The target is UPF0146 protein Msm_0894 from Methanobrevibacter.

Target sequence: MWDDFAEFILTQATENPTRIVEIAVGKFDGVYQYLKRNENIEIIKTDILPNDDEVIKDDITNPNLELYENADIIYSIRPPSELQPHIERLSRKVDGTFIIKPLCNEDLNISSHKVKLKNYKKASFYIL

Starting nanobody (VHH), numbered sequentially along the chain: EVQLVESGGGLVQAGGSLRLFCAASGFTFSPLFMAWLRQAPGKRREWVALIHDDGSTDYADSVKDRFTISRDNAKNTVSLQMNSLKPEDTAIYFCARLERDGRLLWGQGTQVTVSS

The two are predicted to dock like this:
Amino acid sequence: MWDDFAEFILTQATENPTRIVEIAVGKFDGVYQYLKRNENIEIIKTDILPNDDEVIKDDITNPNLELYENADIIYSIRPPSELQPHIERLSRKVDGTFIIKPLCNEDLNISSHKVKLKNYKKASFYIL
Amino acid sequence: EVQLVESGGGLVQAGGSLRLFCAASGFTFSPLFMAWLRQAPGKRREWVALIHDDGSTDYADSVKDRFTISRDNAKNTVSLQMNSLKPEDTAIYFCARLERDGRLLWGQGTQVTVSS
Repeated sequence: MWDDFAEFILTQATENPTRIVEIAVGKFDGVYQYLKRNENIEIIKTDILPNDDEVIKDDITNPNLELYENADIIYSIRPPSELQPHIERLSRKVDGTFIIKPLCNEDLNISSHKVKLKNYKKASFYIL
Repeated sequence: EVQLVESGGGLVQAGGSLRLFCAASGFTFSPLFMAWLRQAPGKRREWVALIHDDGSTDYADSVKDRFTISRDNAKNTVSLQMNSLKPEDTAIYFCARLERDGRLLWGQGTQVTVSS
């Protein structure tokens, strides 16, 4: 499932370099580590409460747009429901592809008419 | 080291067909997927067609039903049959390959030019 999700992201990694941001980082970093194997991928992680030196502090409810303006792909894994509308709002301000992998059986807390459910092998997620 | 080499590009009239080939050298395992991407002048690179290790395929909407991706595992090649070509298909076409260790590799590209 997680390798499939990362593999899907790589099908979207068309630029050299491809710039990726992971938002609302939890303890699980398997997708980040998979993507980071590629020298042509520049990836950063952001969270309001960083838990290690690699995570850049940023509050997605009032984001520093400089972190996201040049990103090709922005993704979030299991973002809390209260953050999901703010992620959607950011998706309207920057050009990157936004991908949300929610908690299983969770409805997205997003009112956008353009949200698309995608299945890729064993992974299911939304593209905004 | 692994290299991807595209061939089969060229000039063709609108409505015509071309077949692109991509050969890989210097590896021992089937890839997780192989793909074709393209970059038109002044535009960002975009994916065109993808074929997975289970044989399933995916296509960009703009080429669906006109282009067919296929692979030959014995020869370690992937090809793209392009039919009903349009001037909008003019681009440099790149082969890409995702290795089982998660590394995404690209070739140097082959030019396709579709004249009216």

All structures and outcomes here are computed by a predictive model, and none is measured in an experiment.

The first candidate makes the edit L98K in the binder's CDR3, and the result is a large predicted loss. L98 packs against the target's E7 and L10, whereas with lysine the model finds no reliable binding pose. A positive charge might seem a good partner for E7, but the site probably needs leucine's branched, nonpolar surface more.

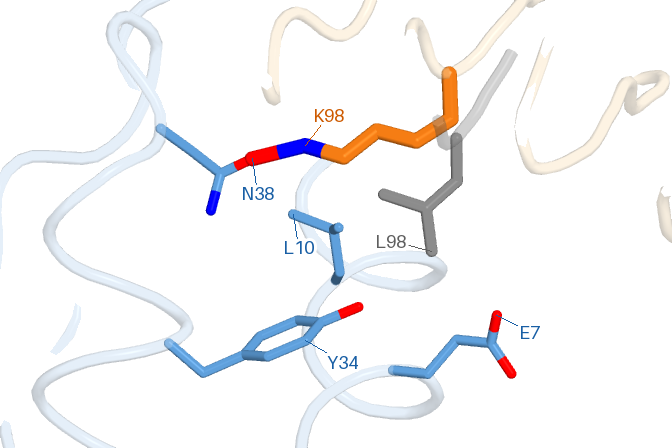
Close-up of L98K near target residues E7, L10, Y34 and N38, with the old side chain in gray, the new one in orange and the target in blue. Dashes in these pictures mark polar contacts in a single prediction; the discussion ignores those that don't recur across predictions.

D58G in CDR2 and D101T in CDR3 together leave predicted binding about the same. Position 58 has no stable target contact either way. T101 keeps the hydrogen bond that D101 makes to the target's R37, a backbone interaction that need not depend on the side chain. The starting design remains the running best.

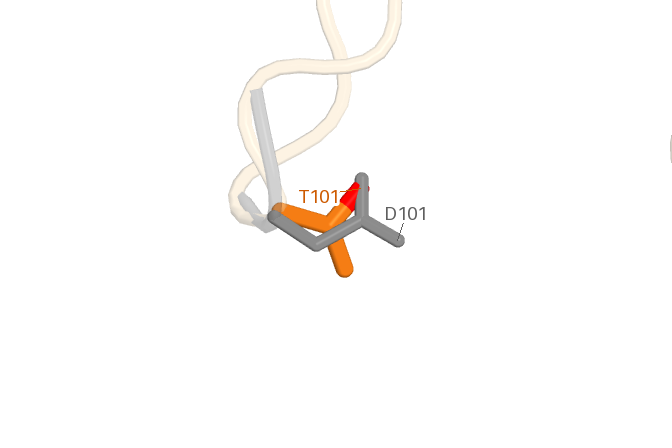
Close-up of D101T, with no target residue near enough to be drawn.

With F33H in CDR1 and R103Q in CDR3, the nanobody is less likely to bind, by the model. F33 rests on the target's E7 and T11, while R103 only grazes its R37 and N38. The edited design has no dependable pose. A smaller, more polar ring at 33 may weaken the packing, though the two edits cannot be judged separately.

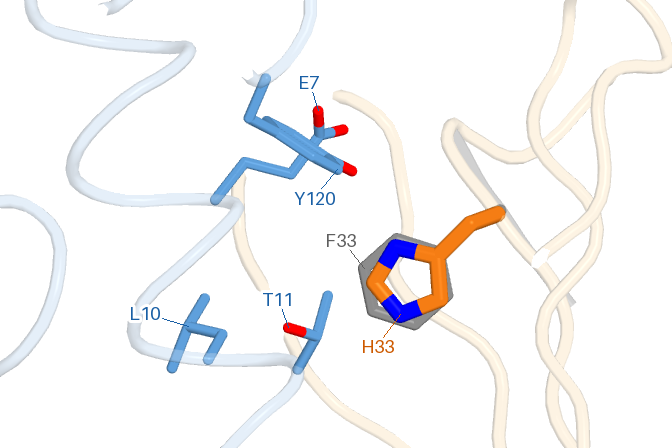
Close-up of F33H with target residues E7, L10, T11 and Y120.

Pairing T57I in CDR2 with R103I in CDR3 brings a predicted gain. Position 57 makes no lasting contact before or after, but I103 packs on the target's R37, which R103 hardly reached. Isoleucine can lie against the nonpolar stem of an arginine without bringing a second positive charge, a plausible benefit that this pair does not isolate. Elsewhere, the binder's L32 picks up packing on the target's E7, and its H52 loses packing on K121. Both edits enter the running best.

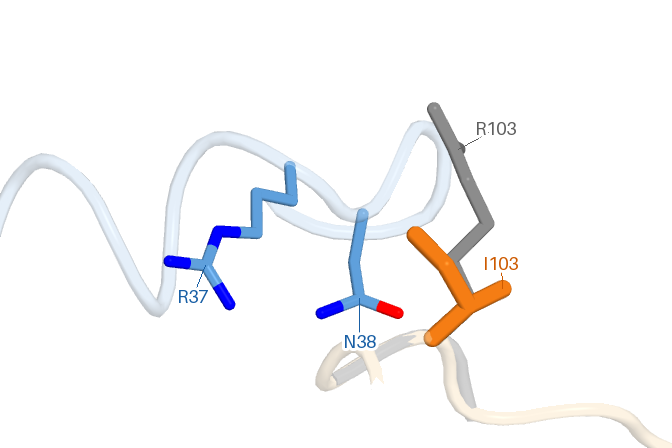
Close-up of R103I with target residues R37 and N38.

H52F in CDR2 combined with I103P in CDR3 produces a large predicted loss. In the running best, H52 packs on and hydrogen-bonds to the target's Y120, and I103 lies against its R37. After the edits, the model cannot place the binder with confidence. Phenylalanine is bulkier than histidine and proline restricts the loop's backbone, so either could be responsible.

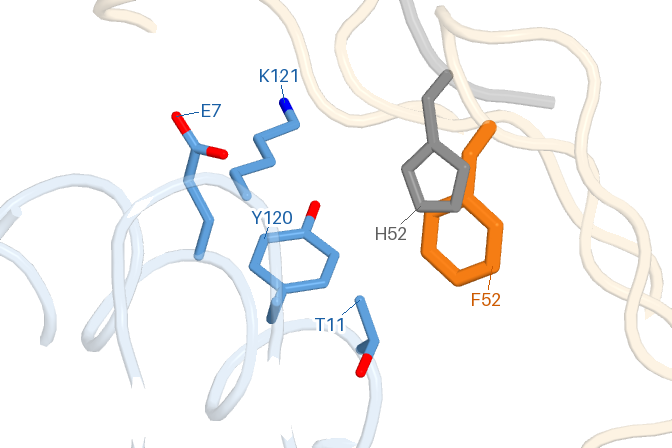
Close-up of H52F with target residues E7, T11, Y120 and K121.

H52L on its own makes binding more likely, by the model. L52 gives up the hydrogen bond to the target's Y120 but packs on both Y120 and K121, and the binder's F33 now reaches the target's L10. A compact side chain seems to fit well between the tyrosine ring and the lysine's carbon chain, and the hydrogen bond appears dispensable. This candidate becomes the running best.

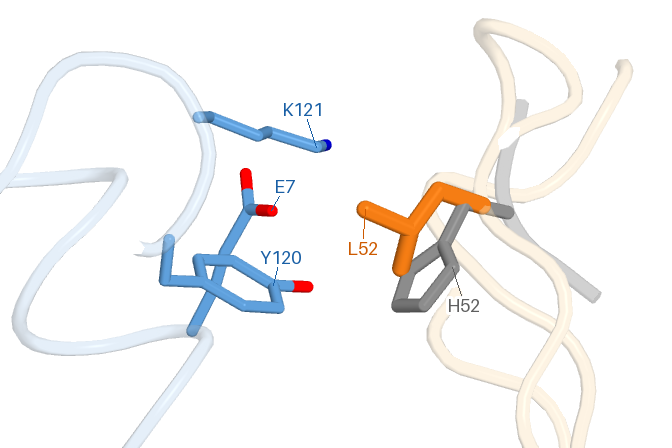
Close-up of H52L with target residues E7, Y120 and K121.

The next candidate changes CDR3 with D101G and L104F, and predicted binding falls sharply. The backbone hydrogen bonds from these positions to the target's R37 and N38 both persist, so the contacts do not explain the drop. Glycine may loosen the loop, or phenylalanine may crowd its surroundings.

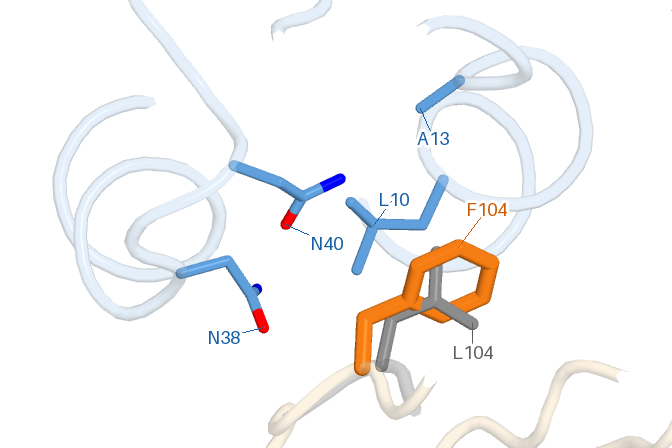
Close-up of L104F with target residues L10, A13, N38 and N40.

L32M in CDR1 together with I103A in CDR3 leaves the design much less likely to bind, by the model. M32 packs on the target's E7 as leucine does. A103, however, loses the packing on R37 and only brushes the target's N38. Alanine is probably too short to cover the arginine, although methionine may share the blame.

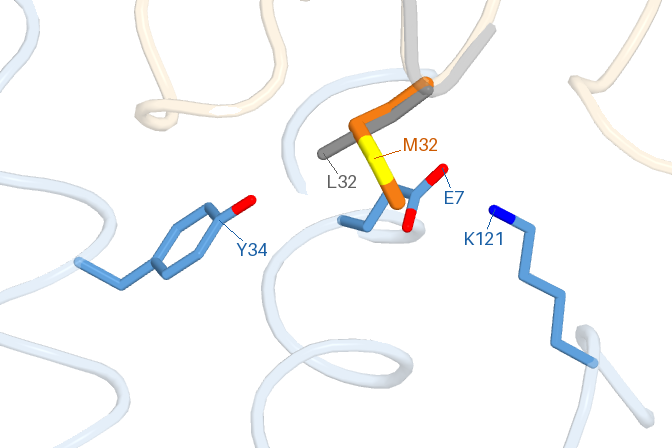
Close-up of L32M with target residues E7, Y34 and K121.

For L50F in CDR2 with D101W in CDR3, the outcome is a predicted loss. F50 still packs on the target's T11, and W101 keeps the backbone hydrogen bond to its R37, but the binder's F33 slips off the target's L10. The larger rings gain no new partners, and one or both may disturb the fit nearby.

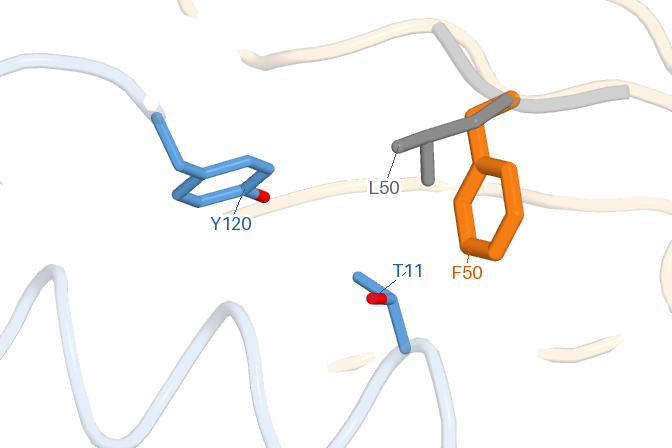
Close-up of L50F with target residues T11 and Y120.

Two adjacent CDR2 edits, L52F and D53E, give a large predicted loss. Where L52 packs on the target's Y120 and K121, F52 packs on T11 and Y120. D53's salt bridge to K121 dwindles to a glancing contact with E53, and the binder's F33 leaves the target's L10. Glutamate keeps the charge, so the trouble is probably geometric: its extra length, the neighbouring ring or both may pull this loop out of register with the lysine.

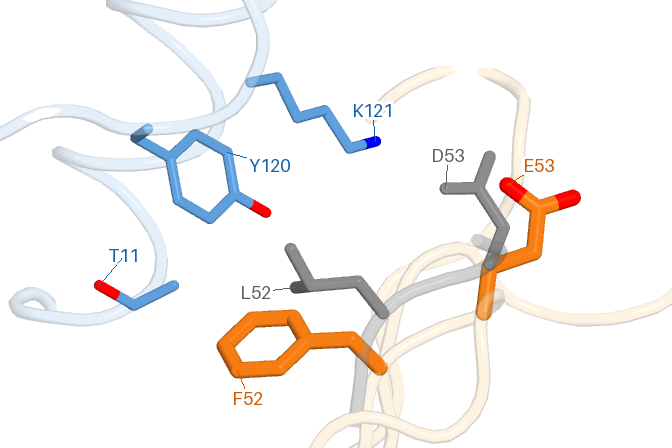
Close-up of L52F and D53E with target residues T11, Y120 and K121.

With the single CDR2 edit D58E, the model rates binding as far less likely. Neither residue holds a steady contact with the target, and the only contact to change is the binder's F33 losing the target's L10. That hardly explains so large an effect, especially as glycine was tolerated here in an earlier pair. Even a conservative edit needs checking.

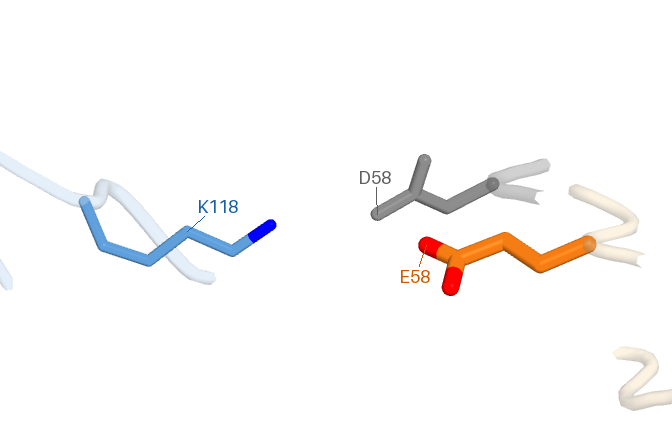
Close-up of D58E with target residue K118.

L98Q in CDR3 leads to a large predicted loss. Leucine's packing on the target's E7 and L10 gives way to a complex with no trustworthy pose. Glutamine is uncharged and close to leucine in size, so lysine's charge is unlikely to be the whole story at this position. Both replacements put a polar tip where a nonpolar branch sat.

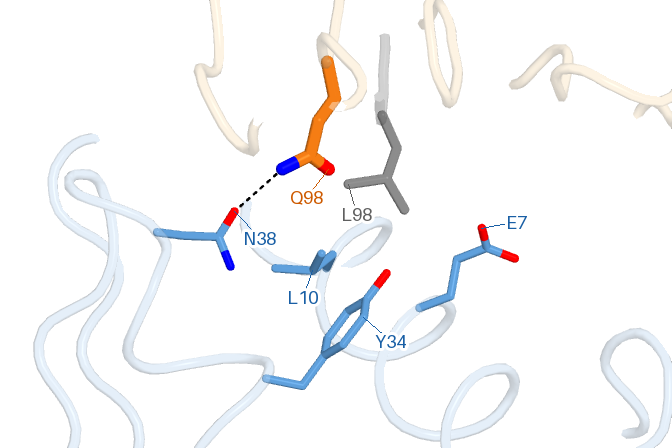
Close-up of L98Q with target residues E7, L10, Y34 and N38.

When D58F in CDR2 is joined by G102L in CDR3, the design is far less likely to bind, by the model. D58 has no regular partner in the running best, while G102 makes a backbone hydrogen bond to the target's N38. The candidate yields no convincing pose. Glycine allows a close approach that leucine could block, but position 58 is sensitive too, so the cause stays open.

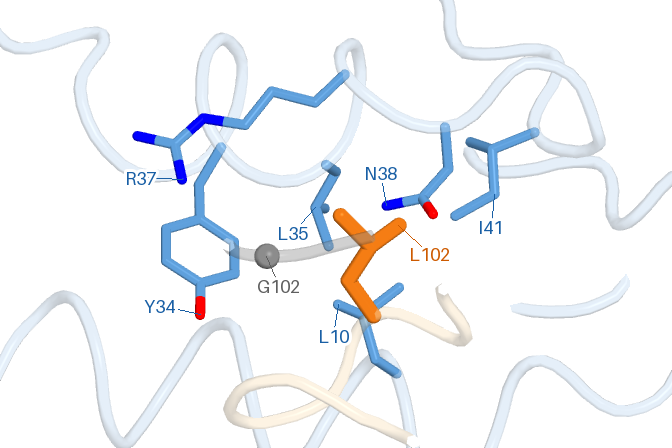
Close-up of G102L, laid onto the earlier design's pose, with target residues L10, Y34, L35, R37, N38 and I41.

D101A and G102P, side by side in CDR3, amount to a predicted loss. P102 keeps the backbone hydrogen bond to the target's N38 and adds packing on its Y34 and R37. Meanwhile A101 loses its hydrogen bond to R37, barely reaching that residue, and the binder's I103 no longer packs there. The loop seems to shift, giving up more than the new packing returns.

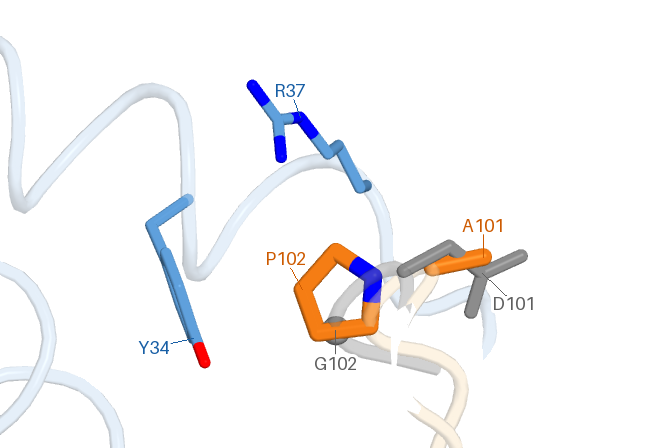
Close-up of G102P and D101A with target residues Y34 and R37.

Another CDR3 candidate carries L98F, and the predicted loss is large. The model no longer settles on a pose, so the packing of L98 on the target's E7 and L10 has no reliable counterpart. Phenylalanine is nonpolar, but also broad and rigid. Taken with lysine and glutamine, it suggests that this site selects for leucine's shape as well as its hydrophobicity.

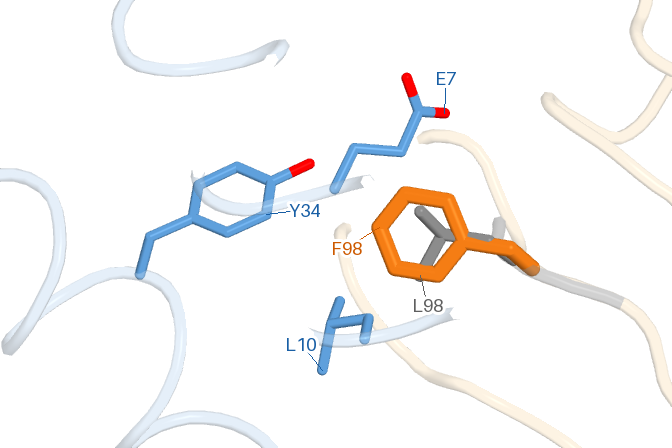
Close-up of L98F with target residues E7, L10 and Y34.

F29S in CDR1 and L50T in CDR2 yield a predicted gain. Position 29 has no consistent target contact as either residue, and T50 only skims the target's T11, on which L50 packs. These contacts do not account for the improvement. Smaller side chains might let the neighbouring loops settle better, but neither edit is tested alone. Both are carried into the running best.

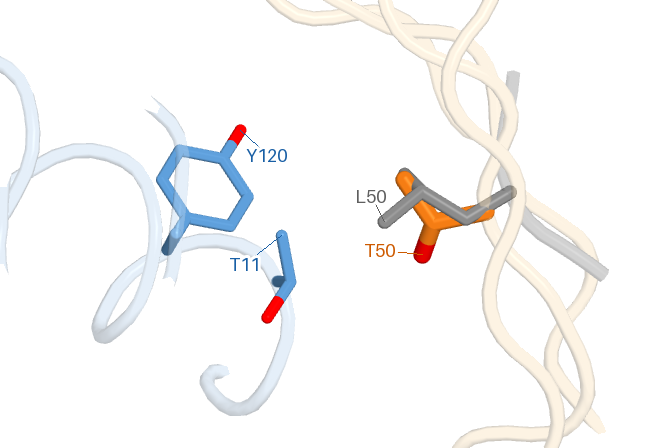
Close-up of L50T with target residues T11 and Y120.

The CDR2 edit L52N makes no clear difference to predicted binding. N52 retains leucine's packing on the target's Y120 and K121 and adds a hydrogen bond to Y120, while the binder's D54 gains packing on K121. Leucine and asparagine are similar in size and branching, which suggests that compact shape matters more here than polarity. The running best keeps L52.

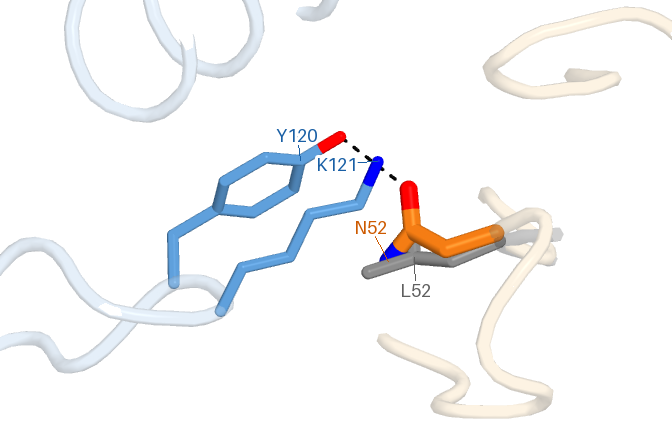
Close-up of L52N with target residues Y120 and K121.

The best design overall carries F29S, L50T, H52L, T57I and R103I. By the model, it is far more likely to bind than the starting nanobody, and its interface is predicted with confidence.

Final sequence: EVQLVESGGGLVQAGGSLRLFCAASGFTSSPLFMAWLRQAPGKRREWVATILDDGSIDYADSVKDRFTISRDNAKNTVSLQMNSLKPEDTAIYFCARLERDGILLWGQGTQVTVSS

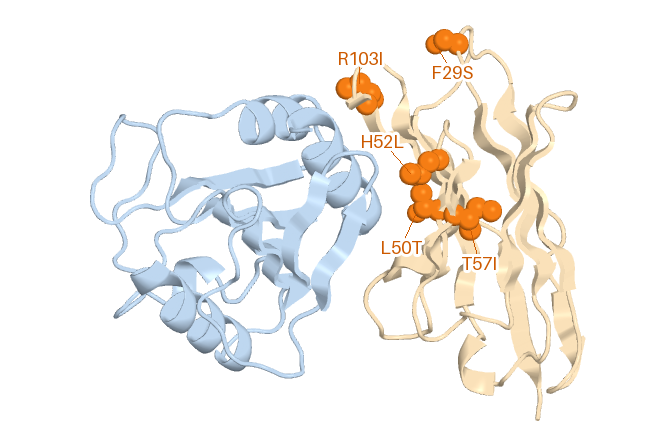
The whole final complex, with the target in pale blue, the binder in pale orange and the side chains that differ from the start as orange spheres.

Against the target helix bearing E7, L10 and T11, the predictions favor nonpolar packing from the binder's L32, F33 and L98. The evidence is clearest for leucine at 98, where charged, polar and aromatic replacements all bring large predicted losses. Position 50 need not press on T11, since threonine serves there alongside S29.

At the target's Y120 and K121, the model prefers a compact leucine or asparagine at binder position 52, with D53 supplying a salt bridge to the lysine. Both candidates with phenylalanine at 52 fare badly, though each has a second edit. D58 forms a salt bridge with the target's K118 in the final complex, and lengthening it to glutamate is best avoided.

Around the target's R37 and N38, the favored CDR3 makes backbone hydrogen bonds through D101, G102 and L104, with the nonpolar I103 lying against the arginine. Candidates that put proline or extra bulk into this stretch, or shrink 103 to alanine, all lose in the predictions, although always as paired edits.

The binder's framework completes the modelled interface. L37, R45 and W106 pack on the target's T14, R45 makes backbone hydrogen bonds to T14 and E15, and W106 also covers E15, N16 and N40. The binder's R44 forms salt bridges with the target's E15 and D72. These positions are never edited, so their tolerance is unknown. Overall, the predictions favor compact, well-fitted side chains and preserved charge pairs over added bulk.